Designing a minibinder for an Aeromonas Sel1 repeat protein

The starting design is an 86-residue minibinder that rests two helices, and the loop between them, against a Sel1 repeat family protein from Aeromonas.

Target sequence: MTAAICLAHAYDTGLGLDGPPDRQKACFWFQKGAELGNADCQLNVGMMCEKGETVPQDYRQAAVWYRKAAEQGGKEAQRHLGYLYKNGFGVEQDYRQAYAWFSLAATKGDHAAIVSRDKMVKKLAPAALVEAQKLAFGYFELYRRC

Starting binder sequence: SSIKLTKKEAAALDAMFKGLEFNDPEAEKIAMRFLDGLLKKAPNDPGAKRDLADFRRALKAAKGDLKKVERAWSKFRTKVYRRIKA

Structure prediction before any mutation:
């Protein structure tokens, strides 16, 4: 797992290996690390799925990988998952879920997530906002160790 | 006098060193070569070279102890990323 992470990033950047960046080799090692449970690799595979880089574009698959990384406390994955829920990309649109995932990322200092969480407040009726806040609190308790 | 990191390079540094177990000699080798690559891109910056040398020394002294590795990374990251945030 550790070597896969280092190889993935080395190929992704072209640093630490002789040669230019190699997106296909980076993708291979990101996928290996993601399958082994590494949150950074899961985030990167999710982003490749979302963008359709080196793999076919697939929002549903991106959401699956982002959720795995987000449940491990990956603040960037939590923000990306929030965006998928906000827009209904690969998941059914759900502003309460978006609010909850943005809130988790926000507690970890993700400024873009703070902004996006605040936008969800404007889109939620008062009763739905209470539900979203309860959902966020539940996620805080469930993933607090991450 | 500053090291300019791309978003990918900054993410790679965080991934390679945050929570990394340095009990894998191949992973450590790749990570150290990555740092060497960053220094090749840096302008002539004696402070950056010194900070990297200190980091390498701390990593060697840690001998794979996760807490010692994390402390060494935190110190190094603060010095390098402070220049980026300015």
């Amino acid at each position: 797992m550790t070597a896969a992470i280092c190889l993935a990033h080395a190929y992704d950047t072209g640093l630490g290996l002789d040669g230019p960046p190699d997106r296909q080799k980076a993708c291979f090692w990101f996928q290996k690390g993601a399958e082994l449970g590494n949150a950074d690799c899961q985030l990167n595979v999710g982003m490749m799925c979302e963008k359709g880089e080196t793999v076919p574009q697939d929002y549903r698959q991106a959401a699956v990988w982002y959720r795995k990384a987000a449940e491990q406390g990956g603040k960037e994955a939590q923000r990306h998952l929030g965006y998928l829920y906000k827009n209904g990309f690969g998941v059914e649109q759900d502003y309460r879920q978006a609010y909850a995932w943005f809130s988790l990322a926000a507690t970890k200092g993700d400024h873009a997530a703070i902004v996006s969480r605040d936008k969800m407040v404007k889109k939620l009726a008062p009763a739905a906002l209470v539900e979203a806040q309860k959902l966020a609190f539940g996620y805080f308790e469930l993933y607090r160790r991450c | 006098s500053s090291i300019k990191l791309t978003k990918k390079e900054a993410a790679a540094l965080d991934a390679m060193f945050k929570g990394l177990e340095f009990n894998d000699p191949e992973a450590e080798k790749i990570a150290m070569r990555f740092l060497d690559g960053l220094l090749k891109k840096a302008p002539n910056d004696p402070g950056a070279k010194r900070d990297l040398a200190d980091f390498r020394r701390a990593l060697k002294a840690a001998k794979g102890d996760l807490k010692k590795v994390e402390r060494a990374w935190s110190k190094f990251r603060t010095k390098v990323y402070r220049r980026i945030k300015a």

The binder's first helix lies along the target's His9, Asp12 and Thr13, with a salt bridge from binder Lys8 to target Asp12. The loop meets target Thr2, and the second helix runs from there past Cys6 and Leu7 to the target's loop residues Leu15 and Gly16. All structures and binding outcomes here are computed, not measured. Each trial alters the current lead, initially the starting design, and is compared with it.

1. Binder Lys41, in the second helix, grazes target Leu15. Would changing Lys41 to Glu hurt the binder's grip? Yes, predicted binding weakens greatly, and no reliable pose emerges. So faint a contact hardly explains this, though the charge reversal may matter.

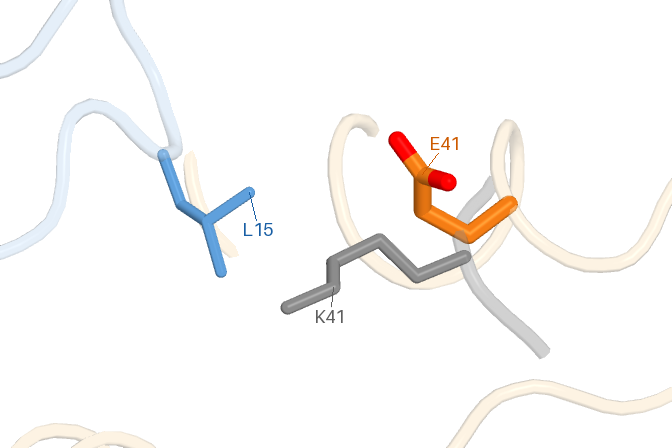
Lys41 to Glu near target Leu15, with the old side chain gray, the new one orange and target residues blue. Throughout, dashed lines are the polar contacts of just the one model drawn; the text follows the consensus of the predictions, so the two can differ.

2. The binder's loop residue Glu21 brushes target Thr2, and Ala31 in the second helix brushes target Cys6. Is Glu21 to Asp with Ala31 to Pro likely to strengthen binding? No, it is predicted to weaken it severely, leaving no convincing pose. Proline may disrupt the helix, but neither change is tested alone.

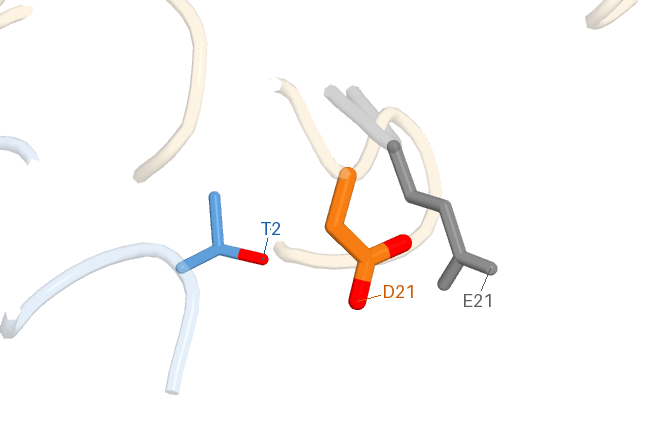
Glu21 to Asp, overlaid on the earlier pose beside target Thr2.

3. Gly19, in the binder's loop, has no lasting target contact. How does predicted affinity respond to Gly19 to Leu? It rises, and this variant becomes the current lead. Leu19 packs against target Thr2, Ile5 and Cys6, while binder Asp24 replaces Leu20 against Thr2. The leucine probably covers a largely nonpolar patch that glycine leaves bare.

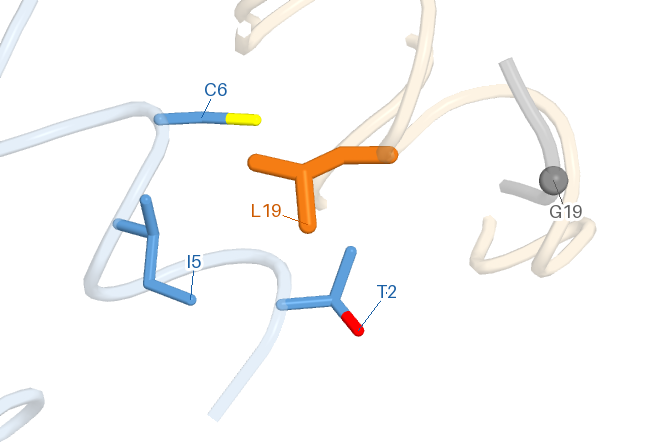
Gly19 to Leu by target Thr2, Ile5 and Cys6, with the old binder overlaid on the new pose.

4. Ile30, in the binder's second helix, sits against target Ala3, Cys6 and Leu7. What effect does Ile30 to Lys have on affinity? Predicted affinity drops sharply, and the binder finds no dependable placement. This hydrophobic patch probably cannot accommodate a charge.

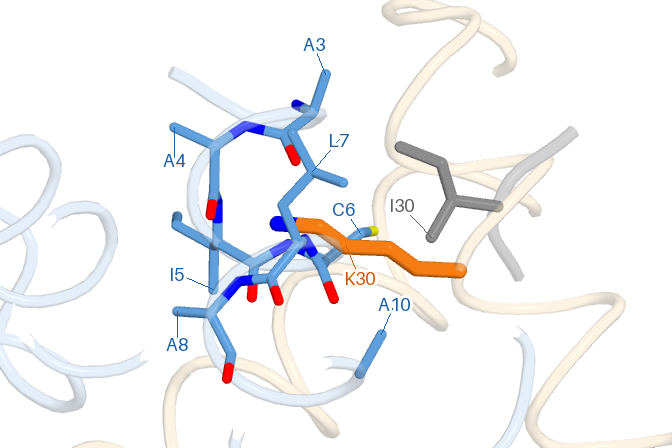
Ile30 to Lys, overlaid on the earlier pose near target Ala3, Cys6 and Leu7.

5. The binder's loop residue Asp24 contacts target Thr2, and Phe34 in the second helix rests on target Leu15. Would you expect Asp24 to Val with Phe34 to Leu to help engagement? No, the pair should hinder it badly, and modelling yields no trustworthy pose. Leucine may cover Leu15 less well than the aromatic ring, though either change could be responsible.

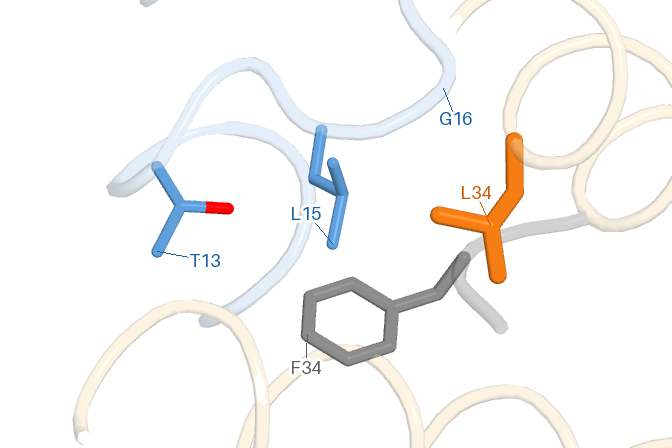
Phe34 to Leu near target Thr13, Leu15 and Gly16.

6. Leu35, in the binder's second helix, makes no consistent target contact. How does the Leu35 to Phe variant bind compared with the current lead? It is predicted to bind more tightly and takes the lead. Phe35 also stays off the target, but binder Lys8 gains a salt bridge to target Glu53, and binder Lys41 settles on target Leu15. The effect seems indirect, perhaps through packing within the binder.

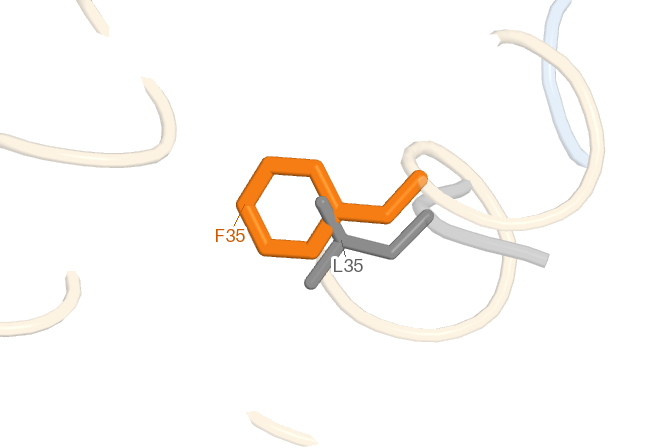
Leu35 to Phe, with no target residue near enough to draw.

7. Binder Ala12, in the first helix, lies against target His9, and Ala27, in the second, against target Thr2. Would Ala12 to Thr with Ala27 to Glu loosen the grip? Yes, predicted binding is far weaker, with no credible pose. Either larger, more polar side chain could crowd a close fit.

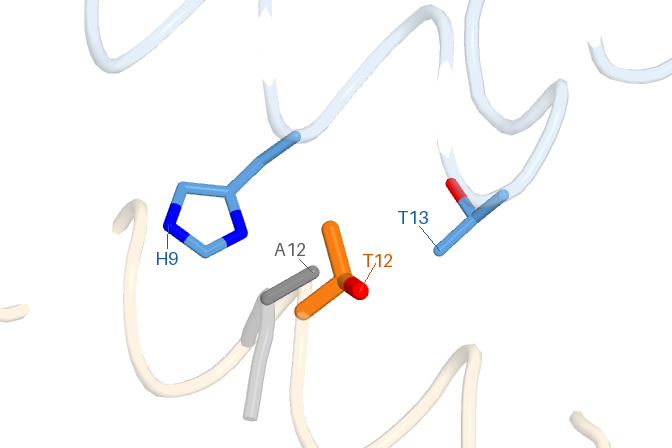
Ala12 to Thr beside target His9 and Thr13.

8. Binder Leu19 covers target Thr2, Ile5 and Cys6, while Phe34 contacts target Leu15. Is Leu19 to Thr with Phe34 to Leu likely to strengthen binding? No, a large loss is predicted, and the pose becomes uncertain. Both changes remove nonpolar surface. Phe34 to Leu also appears in trial 5, which casts suspicion on it without isolating it.

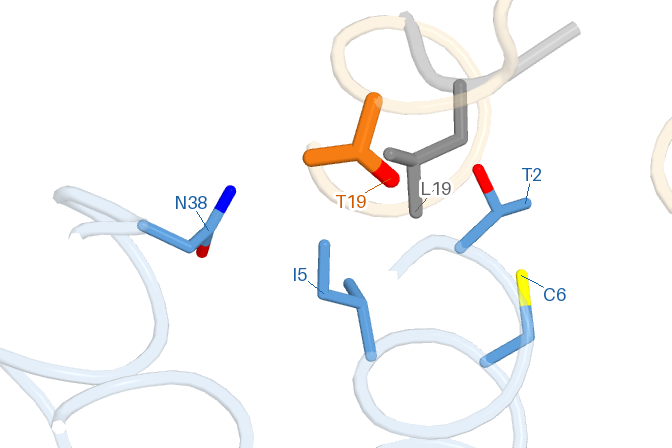
Leu19 to Thr near target Thr2, Ile5 and Cys6.

9. Arg33, in the binder's second helix, packs against target Gly16 and hydrogen-bonds to its backbone. What happens to predicted affinity with Arg33 to Asn? It falls steeply. Asn33 still touches Gly16, but the hydrogen bond disappears, as does binder Lys41's contact with target Leu15. The shorter side chain may be unable to make up for these losses in this design.

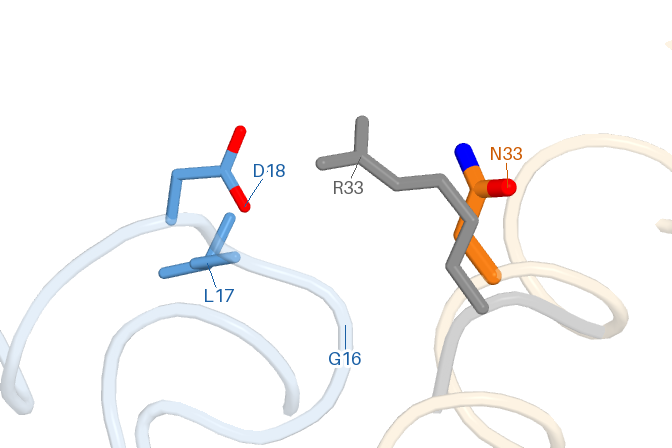
Arg33 to Asn beside target Gly16, Leu17 and Asp18.

10. Ala15, in the binder's first helix, rests against target His9. How does Ala15 to Asn affect affinity? Predicted affinity decreases greatly. Asn15 leaves His9 to pack on target Cys6 and hydrogen-bond to its backbone, and binder Lys41 loses target Leu15. The larger side chain seems to shift the fit at a cost the new bond cannot repay.

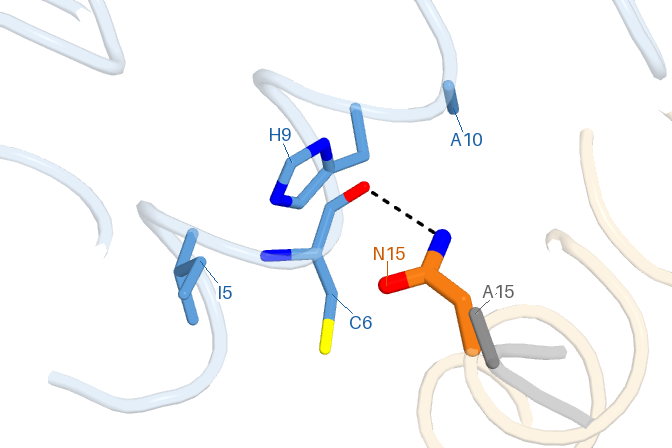
Ala15 to Asn near target Cys6 and His9, with the old binder overlaid on the new pose.

11. Binder Ala12 also lies against target His9. Would you expect Ala12 to His to help engagement? No, it is expected to hinder it severely, and no reliable pose remains. There is probably too little room for a ring here.

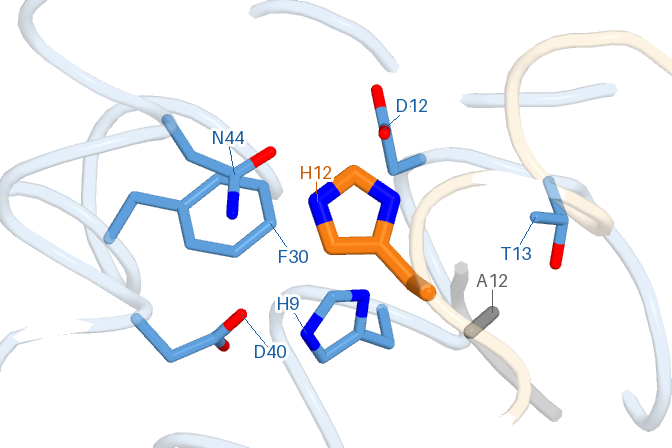
Ala12 to His, overlaid on the earlier pose near target His9, Asp12 and Thr13.

12. Binder Glu21 now has no stable target contact, while Arg33 hydrogen-bonds to the backbone of target Gly16. How does a variant with Glu21 to Pro and Arg33 to Asn compare with the current lead? It binds more tightly in the prediction, and both changes are carried forward. Pro21 grazes target Thr2, Asn33 touches Gly16 without the hydrogen bond, and binder Ala27 gains target Ala3. Binder Leu19, Asp24 and Lys41 lose their contacts with target Cys6, Thr2 and Leu15, respectively. Since Asn33 alone fares badly in trial 9, Pro21 appears to make the difference, perhaps by stiffening the loop.

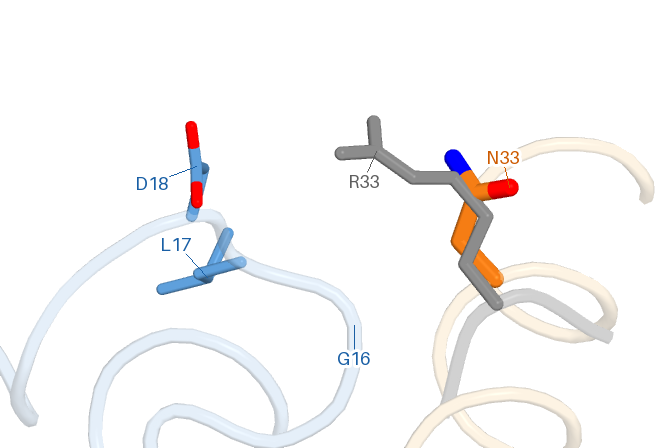
Arg33 to Asn near target Gly16, Leu17 and Asp18.

13. Binder Lys8 forms a salt bridge with target Asp12, and Ile30 contacts target Ala3, Cys6 and Leu7. Would Lys8 to Thr with Ile30 to Phe hurt the grip? Yes, predicted binding weakens greatly. Thr8 touches Asp12 but cannot pair with its charge, and Phe30 keeps Ala3 and Leu7 but loses Cys6. Either loss could account for the result.

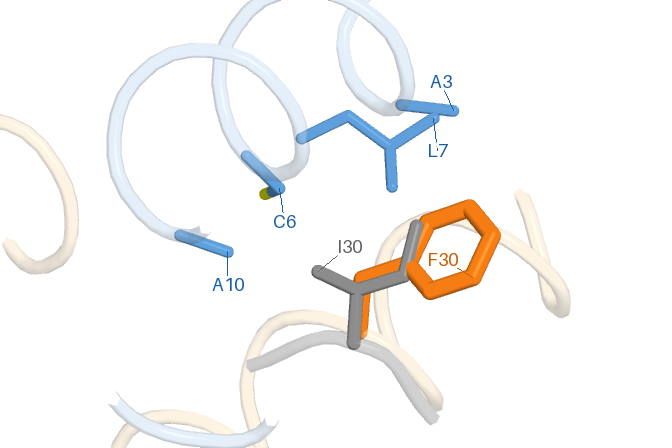
Ile30 to Phe by target Ala3, Cys6 and Leu7.

14. Binder Ala15 contacts target His9, while the binder's loop residue Asn44 has no regular target contact. Is Ala15 to Lys with Asn44 to Asp likely to strengthen binding? No, predicted binding is much weaker. Lys15 keeps His9 and forms a salt bridge with target Asp40, while Asp44 stays off the target. Lysine's bulk may outweigh the charge pairing, though Asp44 could contribute.

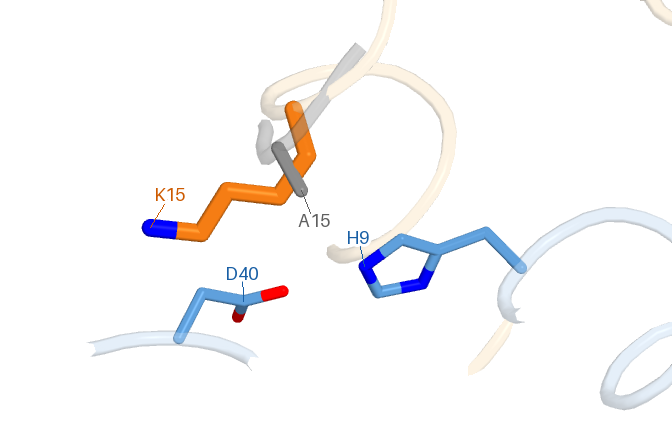
Ala15 to Lys beside target His9 and Asp40.

15. The current lead still has Ala15 against target His9. How does predicted affinity respond to Ala15 to Leu? It falls sharply, although the leucine reaches target Ile5 and Asp40 as well as His9. With polar and nonpolar replacements both faring poorly, size is the likely problem.

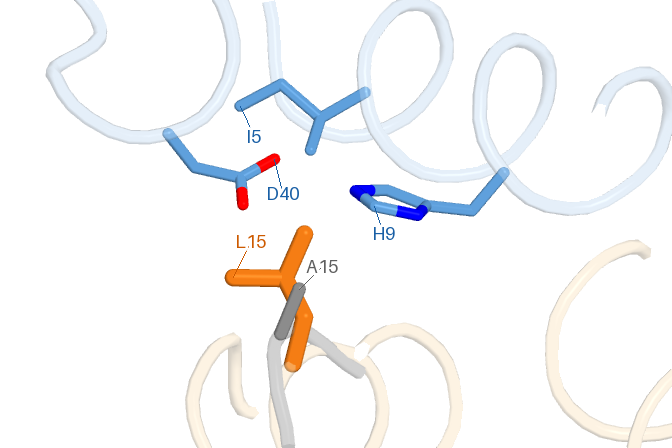
Ala15 to Leu near target Ile5, His9 and Asp40.

16. Glu9, in the binder's first helix, packs against target Thr13 and Leu15. What effect does Glu9 to Pro have on affinity? Computed affinity decreases greatly, with no convincing pose. Proline lacks glutamate's reach and a backbone amide hydrogen, so it may disturb both the packing and the helix.

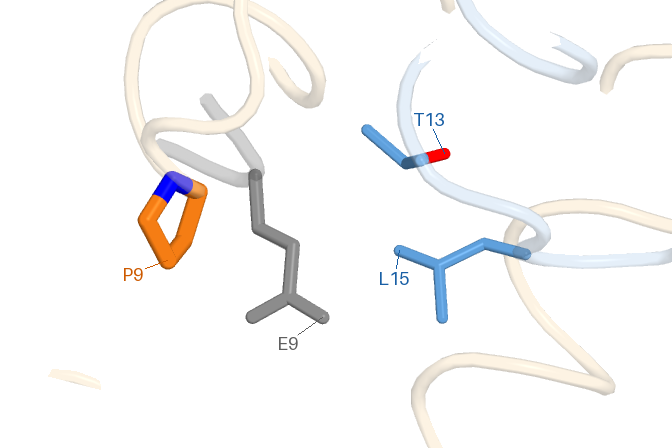
Glu9 to Pro, overlaid on the earlier pose beside target Thr13 and Leu15.

17. Gly37, in the binder's second helix, lightly touches target Leu15 and Gly16. Would you expect Gly37 to Pro to help engagement? No, it should hinder it badly, and the model gives no dependable placement. Proline probably kinks the helix or crowds the target's loop.

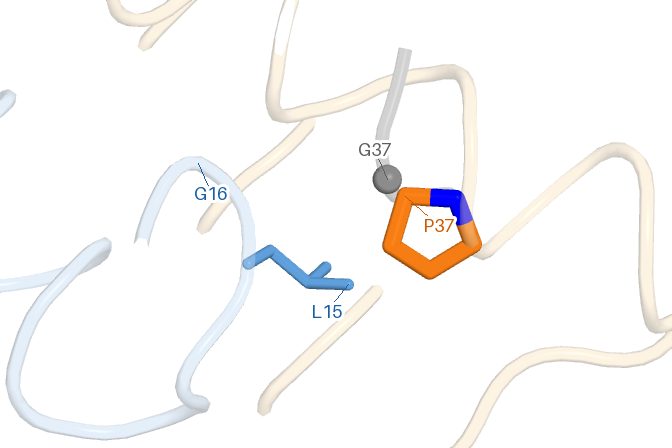
Gly37 to Pro near target Leu15 and Gly16.

18. Binder Ala12 contacts target His9, and Leu38 in the second helix contacts target Leu15. How does a variant with Ala12 to Arg and Leu38 to Phe compare with the current lead? It is predicted to bind far more weakly, without a credible pose. Crowding at position 12 would fit trials 7 and 11, but Phe38 may share the blame.

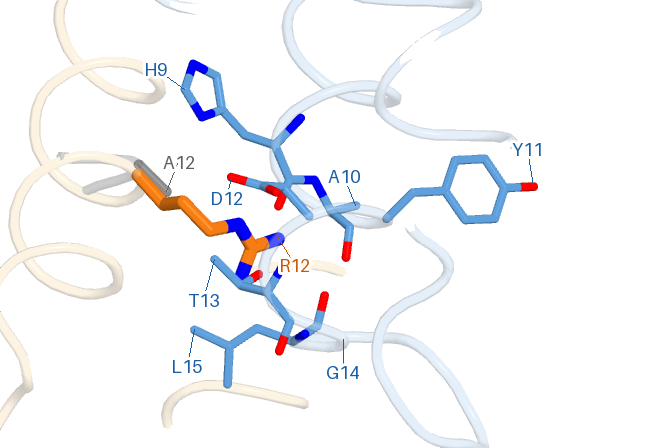
Ala12 to Arg, overlaid on the earlier pose near target His9, Asp12 and Thr13.

19. Binder Ala11 skims target His9, and Ala15 rests against it. Would Ala11 to Gly with Ala15 to Val hurt the grip? Yes, predicted binding weakens, though less than with the other replacements of Ala15. Gly11 loses its contact, while Val15 touches target His9 and Asp40. Valine may crowd the site, or glycine may loosen the helix.

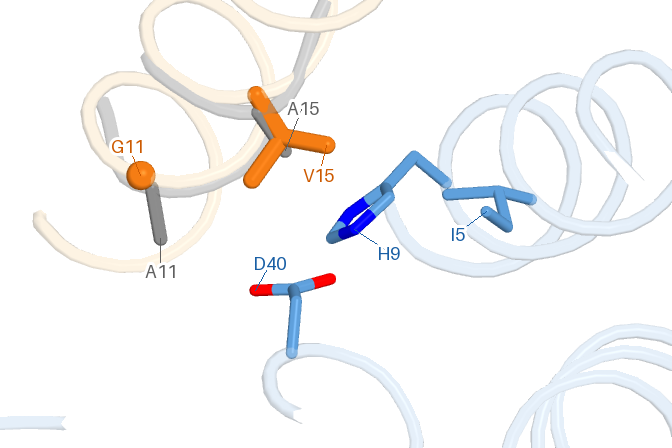
Ala15 to Val and Ala11 to Gly near target Ile5, His9 and Asp40.

The best design comes from trial 12 and carries Gly19 to Leu, Glu21 to Pro, Arg33 to Asn and Leu35 to Phe. It is predicted to bind far better than the starting design, and its interface is modelled with confidence.

Final binder sequence: SSIKLTKKEAAALDAMFKLLPFNDPEAEKIAMNFFDGLLKKAPNDPGAKRDLADFRRALKAAKGDLKKVERAWSKFRTKVYRRIKA

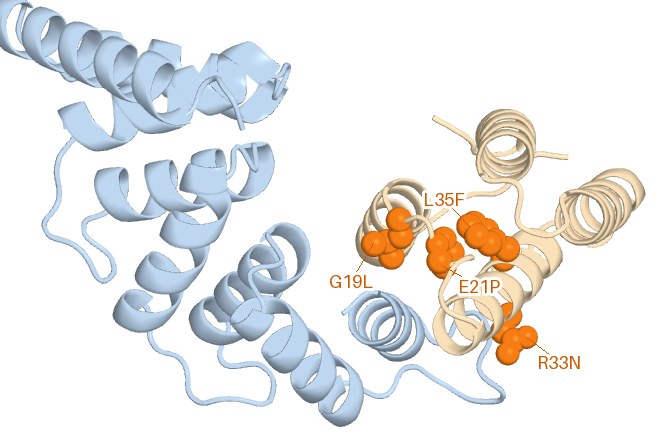
The final complex, with the target pale blue, the binder pale orange and side chains that differ from the start as orange spheres.

For this target, the predictions favor nonpolar side chains on its hydrophobic patches: binder Leu19 on target Thr2 and Ile5, binder Ile30 on target Ala3, Cys6 and Leu7, and binder Phe34 and Leu38 on target Leu15, though those last two are changed only in pairs. Facing target His9, they favor small alanines at binder positions 12 and 15. The best design also keeps binder Lys8 paired with target Asp12, Glu9 against target Thr13 and Leu15, Met16 against target Cys6, and Ala27 against target Thr2 and Ala3. Binder Phe35 and Pro21 seem to help indirectly, and Asn33 is supported only alongside Pro21.

The predictions argue against bulk at binder positions 12 and 15, even when it adds a hydrogen bond or salt bridge, and against lysine at 30, glutamate at 41 and proline in the helices that meet the target.